Interviewer: The target is a DUF7674 domain-containing protein from Dyadobacter, with the sequence: MFTQLQIINLLRNELPVLAGADCAAVSAHTFNSIHSSIHYLSACTKNTMEHRHFRAARCCFGLAEKVYREGDAMVKLLIENVFVYANVWTRSRNIPSPLPADIVPDVLYKIHLKQLNDSGC

The starting minibinder is: SEERRKEEAKVLREARELAEKAKKIIESKGEVSLEEKEKVANAALNTILILMKQYPRVRKELSRFYMTVYEAYAKN

Backbone model:
């Protein structure tokens, strides 16, 4: 179990290493809140997918899974609704829908598929 | 059911009003501290996230209200 402050610091320290230039383009976002930090994770991950840097993308999704599993209830909601939510991802022509199963960890992939099914009702 | 649709409509109205009220406070000039703006933003954002879990059929609309508040906060 990670605190929100631990997650903010984890993301600040790990994302630049995992995503390199794809994360550097997002450097204008603050890391003062858990909301800002999850949006930062989402934007970095989206950039890796848009640029087809799939090894980096896999690493970013792996980090998102760790945050989801170790975060509190609010962090889990943020991962589900800000990071995984299909509308964020479907706004880009370079990112497939549904997201690739071989890049996205199973727990997040199941959430992604459920969200797509819910939106079709 | 009609009762479920009415409840969802009520939630959407309340979330829209919450988001608009929070946005106005966040965008205000000179009278509201940065600390108070952060408090208002977090409260609104957390509430809307909880509603998105409770009312998944209207998640898309609730997400728009969430983004209204977040974008206002991120710019200020």
């Amino acid at each position: 179990m990670f605190t929100q402050l631990q997650i903010i610091n984890l993301l600040r320290n790990e994302l630049p290493v995992l995503a390199g230039a794809d994360c550097a383009a997002v450097s204008a976002h603050t890391f003062n809140s858990i909301h800002s930090s999850i949006h930062y994770l989402s934007a970095c991950t989206k950039n890796t997918m848009e640029h087809r840097h799939f090894r980096a993308a896999r690493c970013c999704f792996g980090l998102a899974e760790k945050v989801y599993r170790e975060g509190d209830a609010m962090v889990k909601l943020l991962i589900e609704n800000v990071f995984v939510y299909a509308n964020v991802w479907t706004r880009s022509r370079n990112i497939p829908s549904p997201l690739p199963a071989d890049i996205v960890p199973d727990v997040l992939y199941k959430i992604h598929l459920k969200q797509l099914n819910d939106s079709g009702c | 059911s009609e009762e479920r649709r009415k409840e969802e409509a009520k939630v959407l109205r309340e979330a829209r009003e919450l988001a608009e009220k929070a946005k106005k406070i966040i965008e205000s000039k000179g009278e509201v501290s940065l600390e108070e703006k952060e408090k208002v933003a977090n409260a609104a954002l957390n509430t809307i996230l909880i509603l998105m879990k409770q009312y998944p059929r209207v998640r898309k609309e609730l997400s728009r209200f969430y983004m209204t508040v977040y974008e206002a906060y991120a710019k200020n």

All structures and binding outcomes here are computed predictions, not measurements. What does the binder mutation Tyr70Glu do?

Designer: Tyr70, on helix 3, rests against target His35, Ser36 and His39. The mutation is predicted to diminish binding sharply. Glutamate keeps only His39, and binder Tyr66 and Met67 lose contacts with that histidine, suggesting that the ring also supports its neighbours.

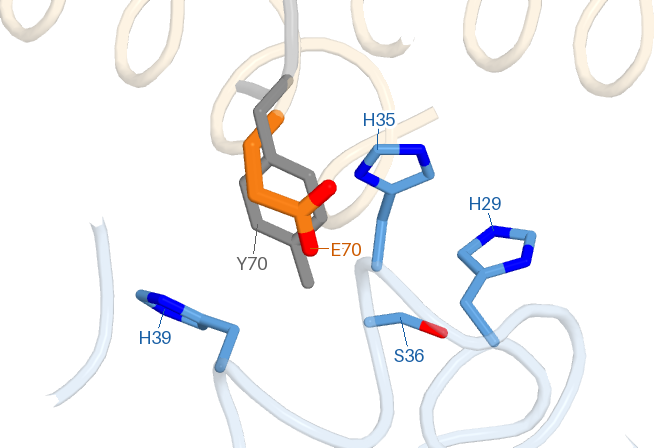
Tyr70Glu, with the old side chain gray, the new one orange, and target His29, His35, Ser36 and His39 blue. These views use one predicted model apiece and draw its polar contacts as dashes; the text follows the consensus of the predictions, so the two can differ.

Interviewer: And Arg59Asn?

Designer: Arg59 hydrogen-bonds to target Asn81 and lies against Tyr85. Asparagine is predicted to diminish binding. It only grazes Tyr85, probably lacking the reach.

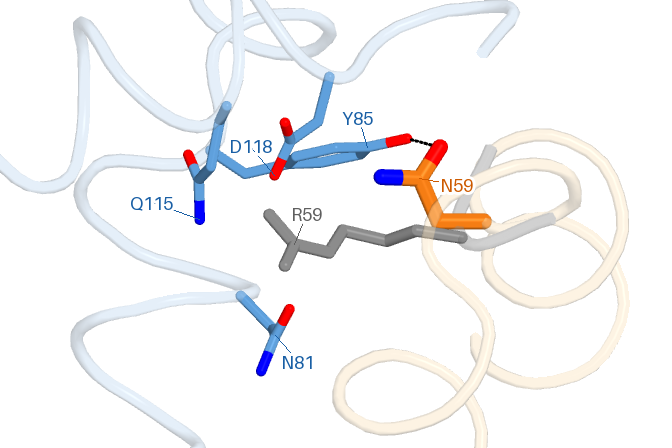
Arg59Asn with target Asn81, Tyr85, Gln115 and Asp118.

Interviewer: What about reversing the charge, with Arg59Glu?

Designer: Replacing the same arginine this way is also predicted to diminish binding. Glutamate scarcely meets target Asn81 and Tyr85, and its negative charge may be unwelcome near target Asp118.

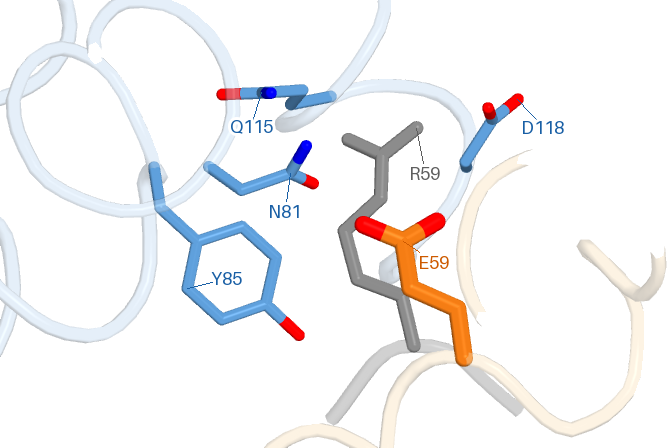
Arg59Glu with target Asn81, Tyr85, Gln115 and Asp118.

Interviewer: How do Ile50Leu and Lys75Arg fare together?

Designer: Ile50 touches target Met74, while Lys75 has no lasting target contact. Predicted binding is about unchanged, so the parent, our best design so far, stays. Leucine shifts to target Leu77, perhaps trading one hydrophobic contact for another, and Arg75 finds no steady partner.

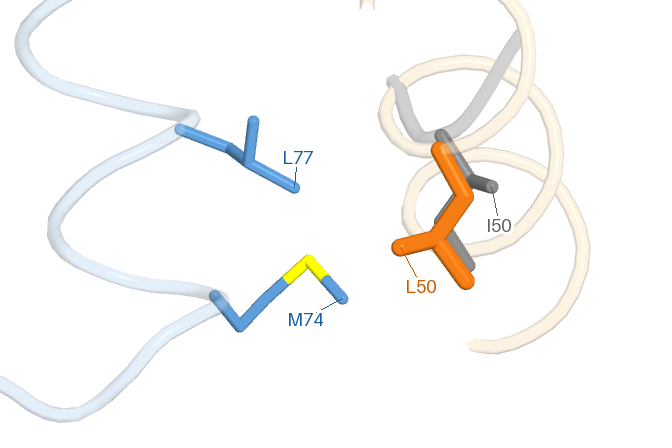
Ile50Leu with target Met74 and Leu77.

Interviewer: What does Arg59Phe do?

Designer: It puts a ring where arginine meets target Asn81 and Tyr85, and is predicted to diminish binding. Phenylalanine touches both, but packing apparently cannot replace the hydrogen bond and charge.

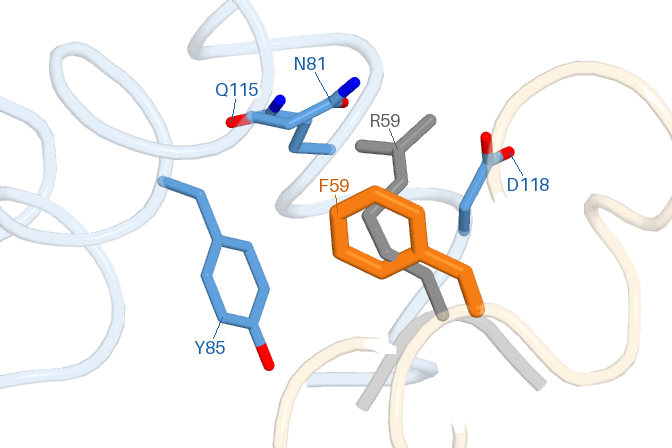
Arg59Phe with target Asn81, Tyr85, Gln115 and Asp118.

Interviewer: And Arg59Phe combined with Tyr73Gln?

Designer: Besides that arginine, this replaces Tyr73, which just brushes target Ser33. The pair is predicted to diminish binding greatly. Phe59 packs as before, Gln73 still brushes Ser33, and binder Leu49 loses target Leu77. Since Arg59Phe alone costs less, Tyr73 seems to matter more than its faint contact suggests.

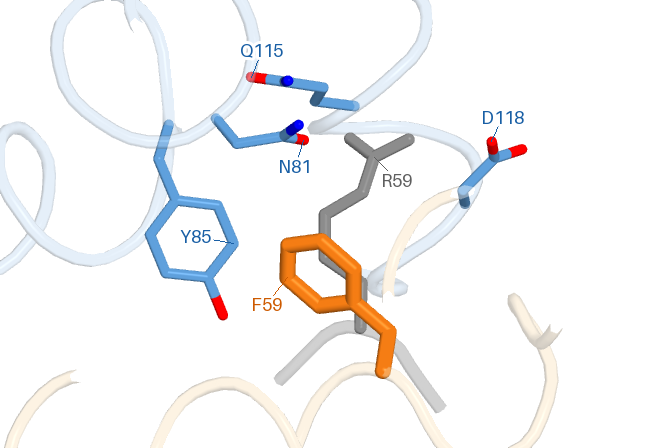
Arg59Phe in the paired design, with target Asn81, Tyr85, Gln115 and Asp118.

Interviewer: What about Ile50Val?

Designer: Trimming the side chain that meets target Met74 leaves predicted binding much the same, and the parent stays. Valine only skims target Leu77, and binder Arg59 loses its hydrogen bond to target Asn81. Position 50 appears tolerant of similar hydrophobic residues.

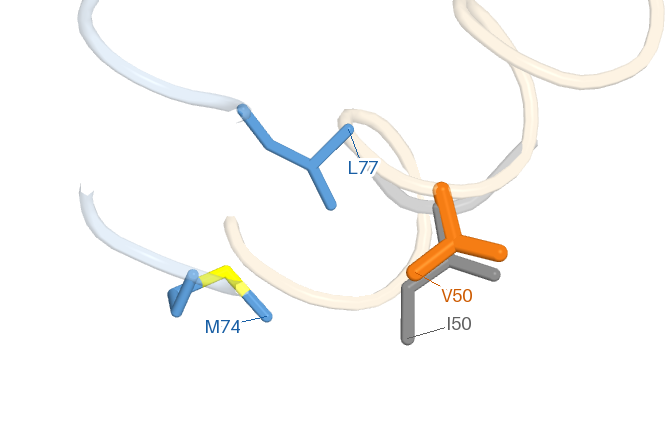
Ile50Val with target Met74 and Leu77.

Interviewer: What happens with Tyr66Gln and Tyr73Ser?

Designer: Tyr66 hydrogen-bonds to target His35 and His39 and presses against His35 and Val82, while Tyr73 grazes target Ser33. Together the mutations are predicted to diminish binding severely. The design has no reliable placement on the target, so its contacts cannot be read, and neither mutation can be singled out.

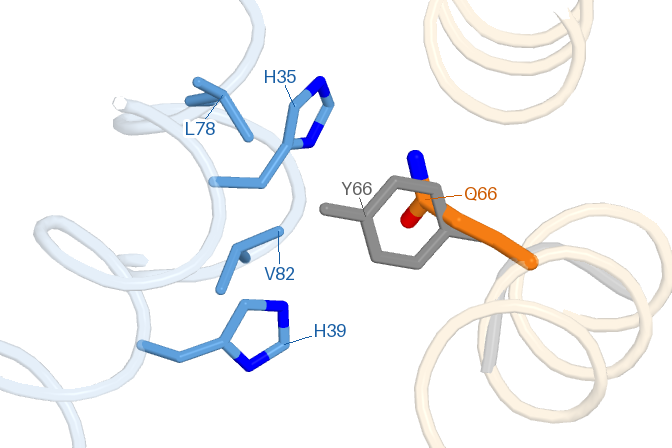
Tyr66Gln, laid onto the parent's pose, with target His35, His39, Leu78 and Val82.

Interviewer: On helix 2, what does Leu45Gln do?

Designer: Leu45 sits against target His35. Glutamine is predicted to diminish binding. It still touches His35, but binder Tyr70 no longer does, and binder Arg59 loses its hydrogen bond. A nonpolar side chain may suit this spot better.

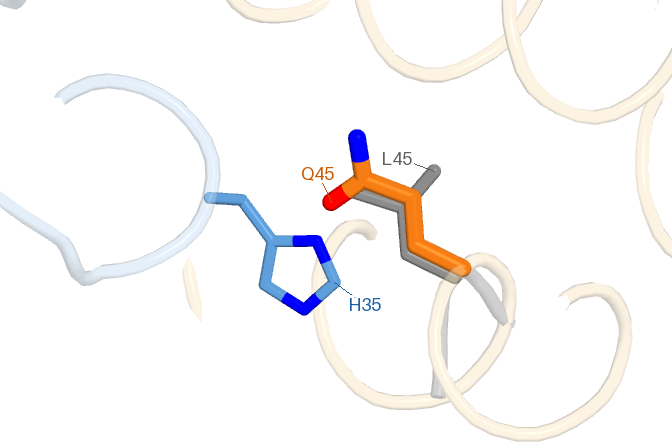
Leu45Gln with target His35.

Interviewer: How about exchanging rings, with Tyr66His and Tyr70Trp?

Designer: Between them, these tyrosines cover target His35, Ser36, His39 and Val82. The exchange is predicted to diminish binding heavily. Binder His66 hardly reaches His39 and Val82, while Trp70 keeps Ser36 and His39. Neither holds target His35, which may explain the loss.

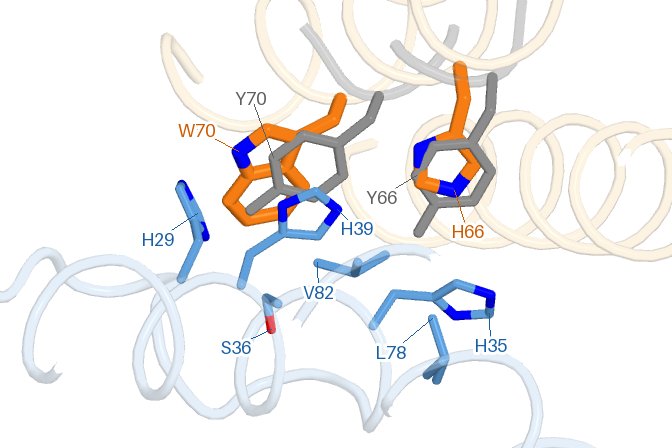
Tyr70Trp and Tyr66His with target His29, His35, Ser36, His39, Leu78 and Val82.

Interviewer: And Leu45Arg?

Designer: Swapping the leucine on target His35 for a charged residue is predicted to diminish binding strongly. Arginine still meets His35, as binder Asn42 now does, but that histidine loses its hydrogen bond from binder Tyr66 and its packing with Tyr70. The bulky cation probably disturbs this cluster.

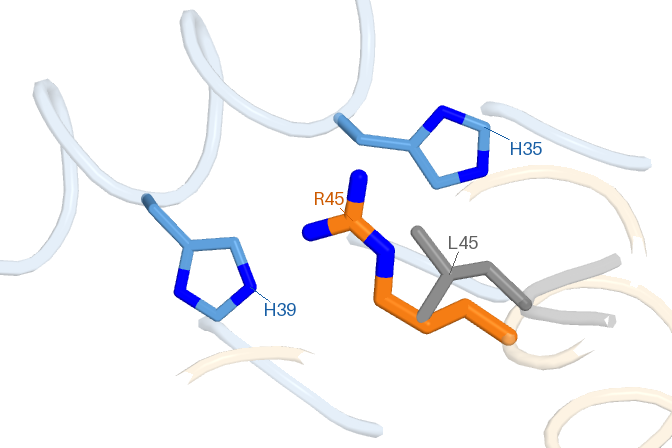
Leu45Arg with target His35 and His39.

Interviewer: What about Leu45Met with Met52Ile?

Designer: Leu45 contacts target His35, and Met52 contacts target Asn81. The pair is predicted to boost binding, and this design becomes the parent. Met45 stays on His35, while Ile52 only grazes Asn81. Flexible, nonpolar methionine may fit the histidine better, but neither mutation is tested alone.

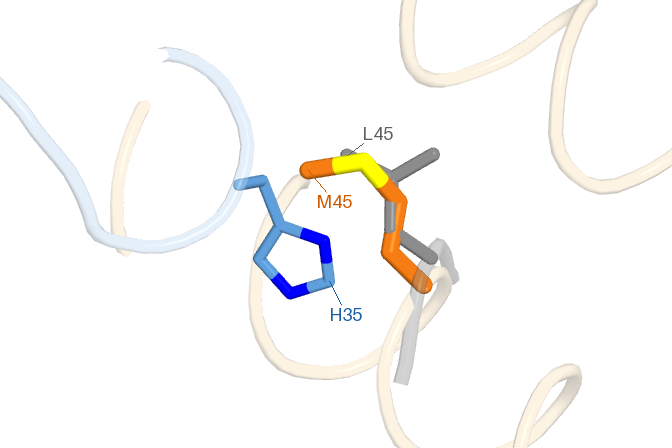
Leu45Met with target His35.

Interviewer: From that parent, what does Asn46Val do?

Designer: Asn46 hydrogen-bonds to target His35 and leans on Met74. Valine is predicted to diminish binding steeply. It keeps Met74 but cannot make the bond, and binder Tyr66 loses its own bond to His35. A new one from binder Asn42 apparently does not compensate.

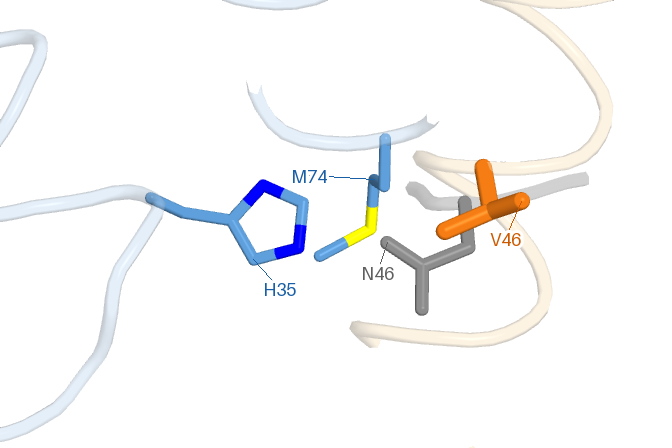
Asn46Val with target His35 and Met74.

Interviewer: And Arg59Lys?

Designer: In this parent, Arg59 rests on target Tyr85. Predicted binding holds about level, so arginine stays. Lysine touches Tyr85 and hydrogen-bonds to target Asn81, suggesting that a long, positive side chain is what counts.

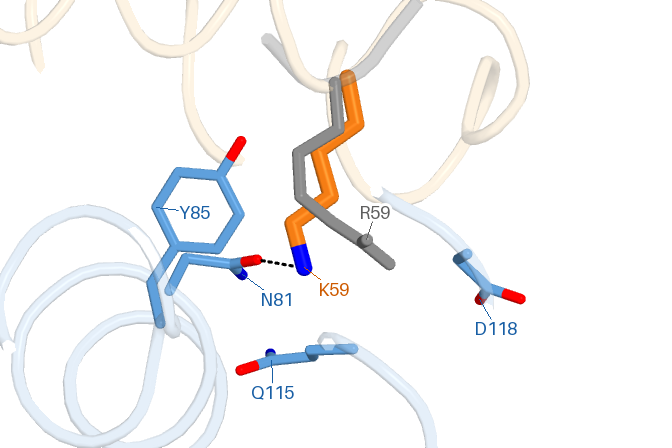
Arg59Lys with target Asn81, Tyr85, Gln115 and Asp118.

Interviewer: How does Tyr70Asn fare?

Designer: Tyr70 now lies on target Ser36 and His39. Asparagine is predicted to diminish binding greatly. It retains only His39, and new contacts elsewhere, with target His29 and Asn32, seem a poor substitute for the ring.

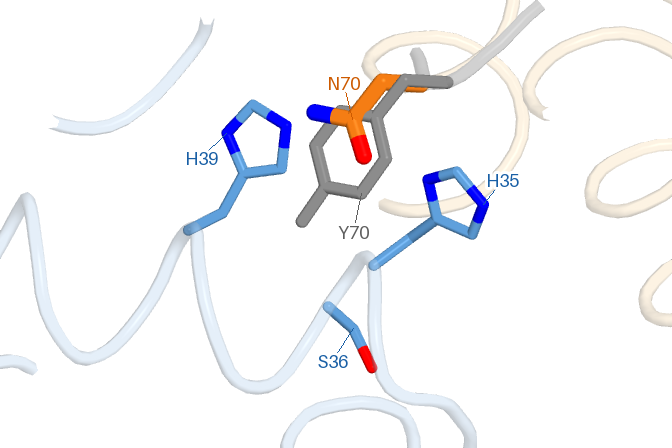
Tyr70Asn with target His35, Ser36 and His39.

Interviewer: What about Arg59Tyr?

Designer: Replacing the arginine beside target Tyr85 with tyrosine is predicted to diminish binding. The ring keeps that contact, but like phenylalanine it lacks the positive charge this site seems to favor.

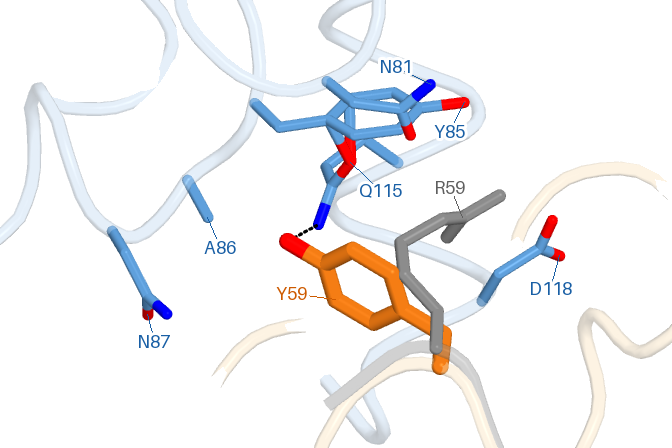
Arg59Tyr with target Asn81, Tyr85, Ala86, Asn87, Gln115 and Asp118.

Interviewer: And Asn42Leu?

Designer: Asn42 lightly touches target Ser33 and His35. Leucine is predicted to boost binding, making this design the parent. It settles against His35, and binder Tyr73 gains a hydrogen bond to target Ser33. More nonpolar cover for the histidine is a likely reason.

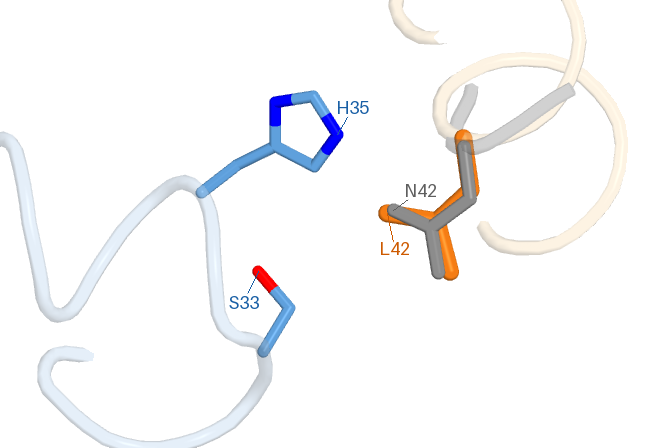
Asn42Leu with target Ser33 and His35.

Interviewer: What does the same swap do a turn along, Asn46Leu?

Designer: Asn46 still bonds to target His35 and touches Met74. Here leucine is predicted to diminish binding drastically. No dependable bound arrangement emerges, but as with valine, the inability to hydrogen-bond is a plausible cause.

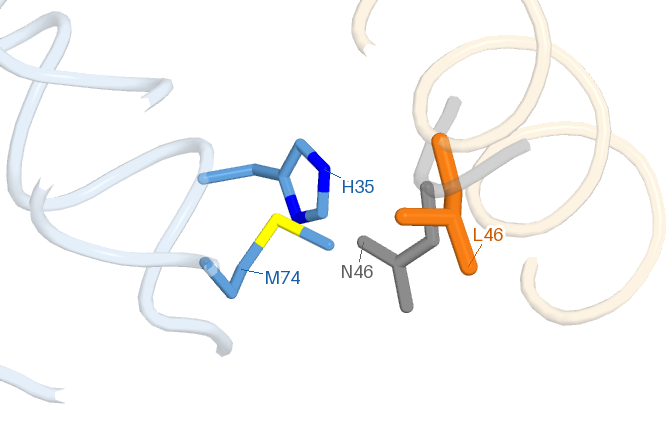
Asn46Leu with target His35 and Met74.

Interviewer: And Tyr70Trp alone?

Designer: Enlarging the ring on target Ser36 and His39 is predicted to diminish binding sharply. Tryptophan keeps both contacts and adds a hydrogen bond to His39, but binder Tyr66 and Tyr73 lose their bonds to target His35 and Ser33, respectively. Its shape may displace these neighbours.

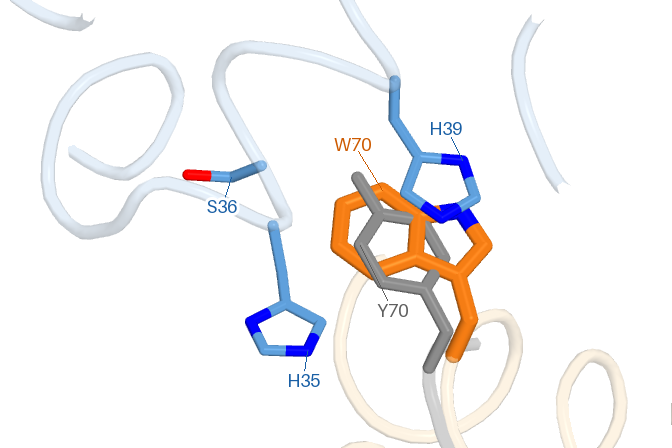
Tyr70Trp with target His35, Ser36 and His39.

Interviewer: Which design ranks highest overall?

Designer: The one carrying Asn42Leu, Leu45Met and Met52Ile. Together they are predicted to boost binding greatly over the start, with a confidently modelled interface. Its sequence is: SEERRKEEAKVLREARELAEKAKKIIESKGEVSLEEKEKVALAAMNTILILIKQYPRVRKELSRFYMTVYEAYAKN

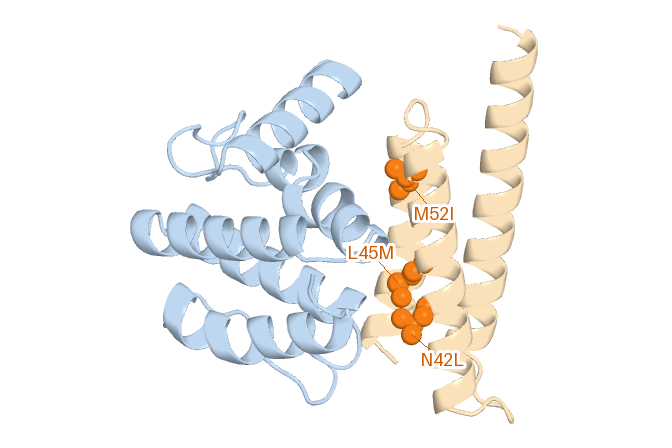
The final complex, with the target pale blue, the binder pale orange, and side chains differing from the start as orange spheres.

Interviewer: So what does this target want from a binder?

Designer: The predictions favor surrounding target His35 with nonpolar side chains at binder positions 42 and 45, plus hydrogen bonds from binder Asn46 and Tyr66. They favor tyrosine at 70, against target Ser36 and His39, and probably at 73. Position 59 does best with a long cation: in the final model, arginine meets target Asn81 and Tyr85 and forms a salt bridge with Asp118.

Binder Leu49 covers the target's hydrophobic Met74, Leu77 and Leu78, though it is never varied, and neighbouring position 50 accepts isoleucine, leucine or valine. The predictions argue against polar or charged residues at 45, hydrophobic ones at 46, neutral or acidic ones at 59, and either smaller polar residues or tryptophan at 70.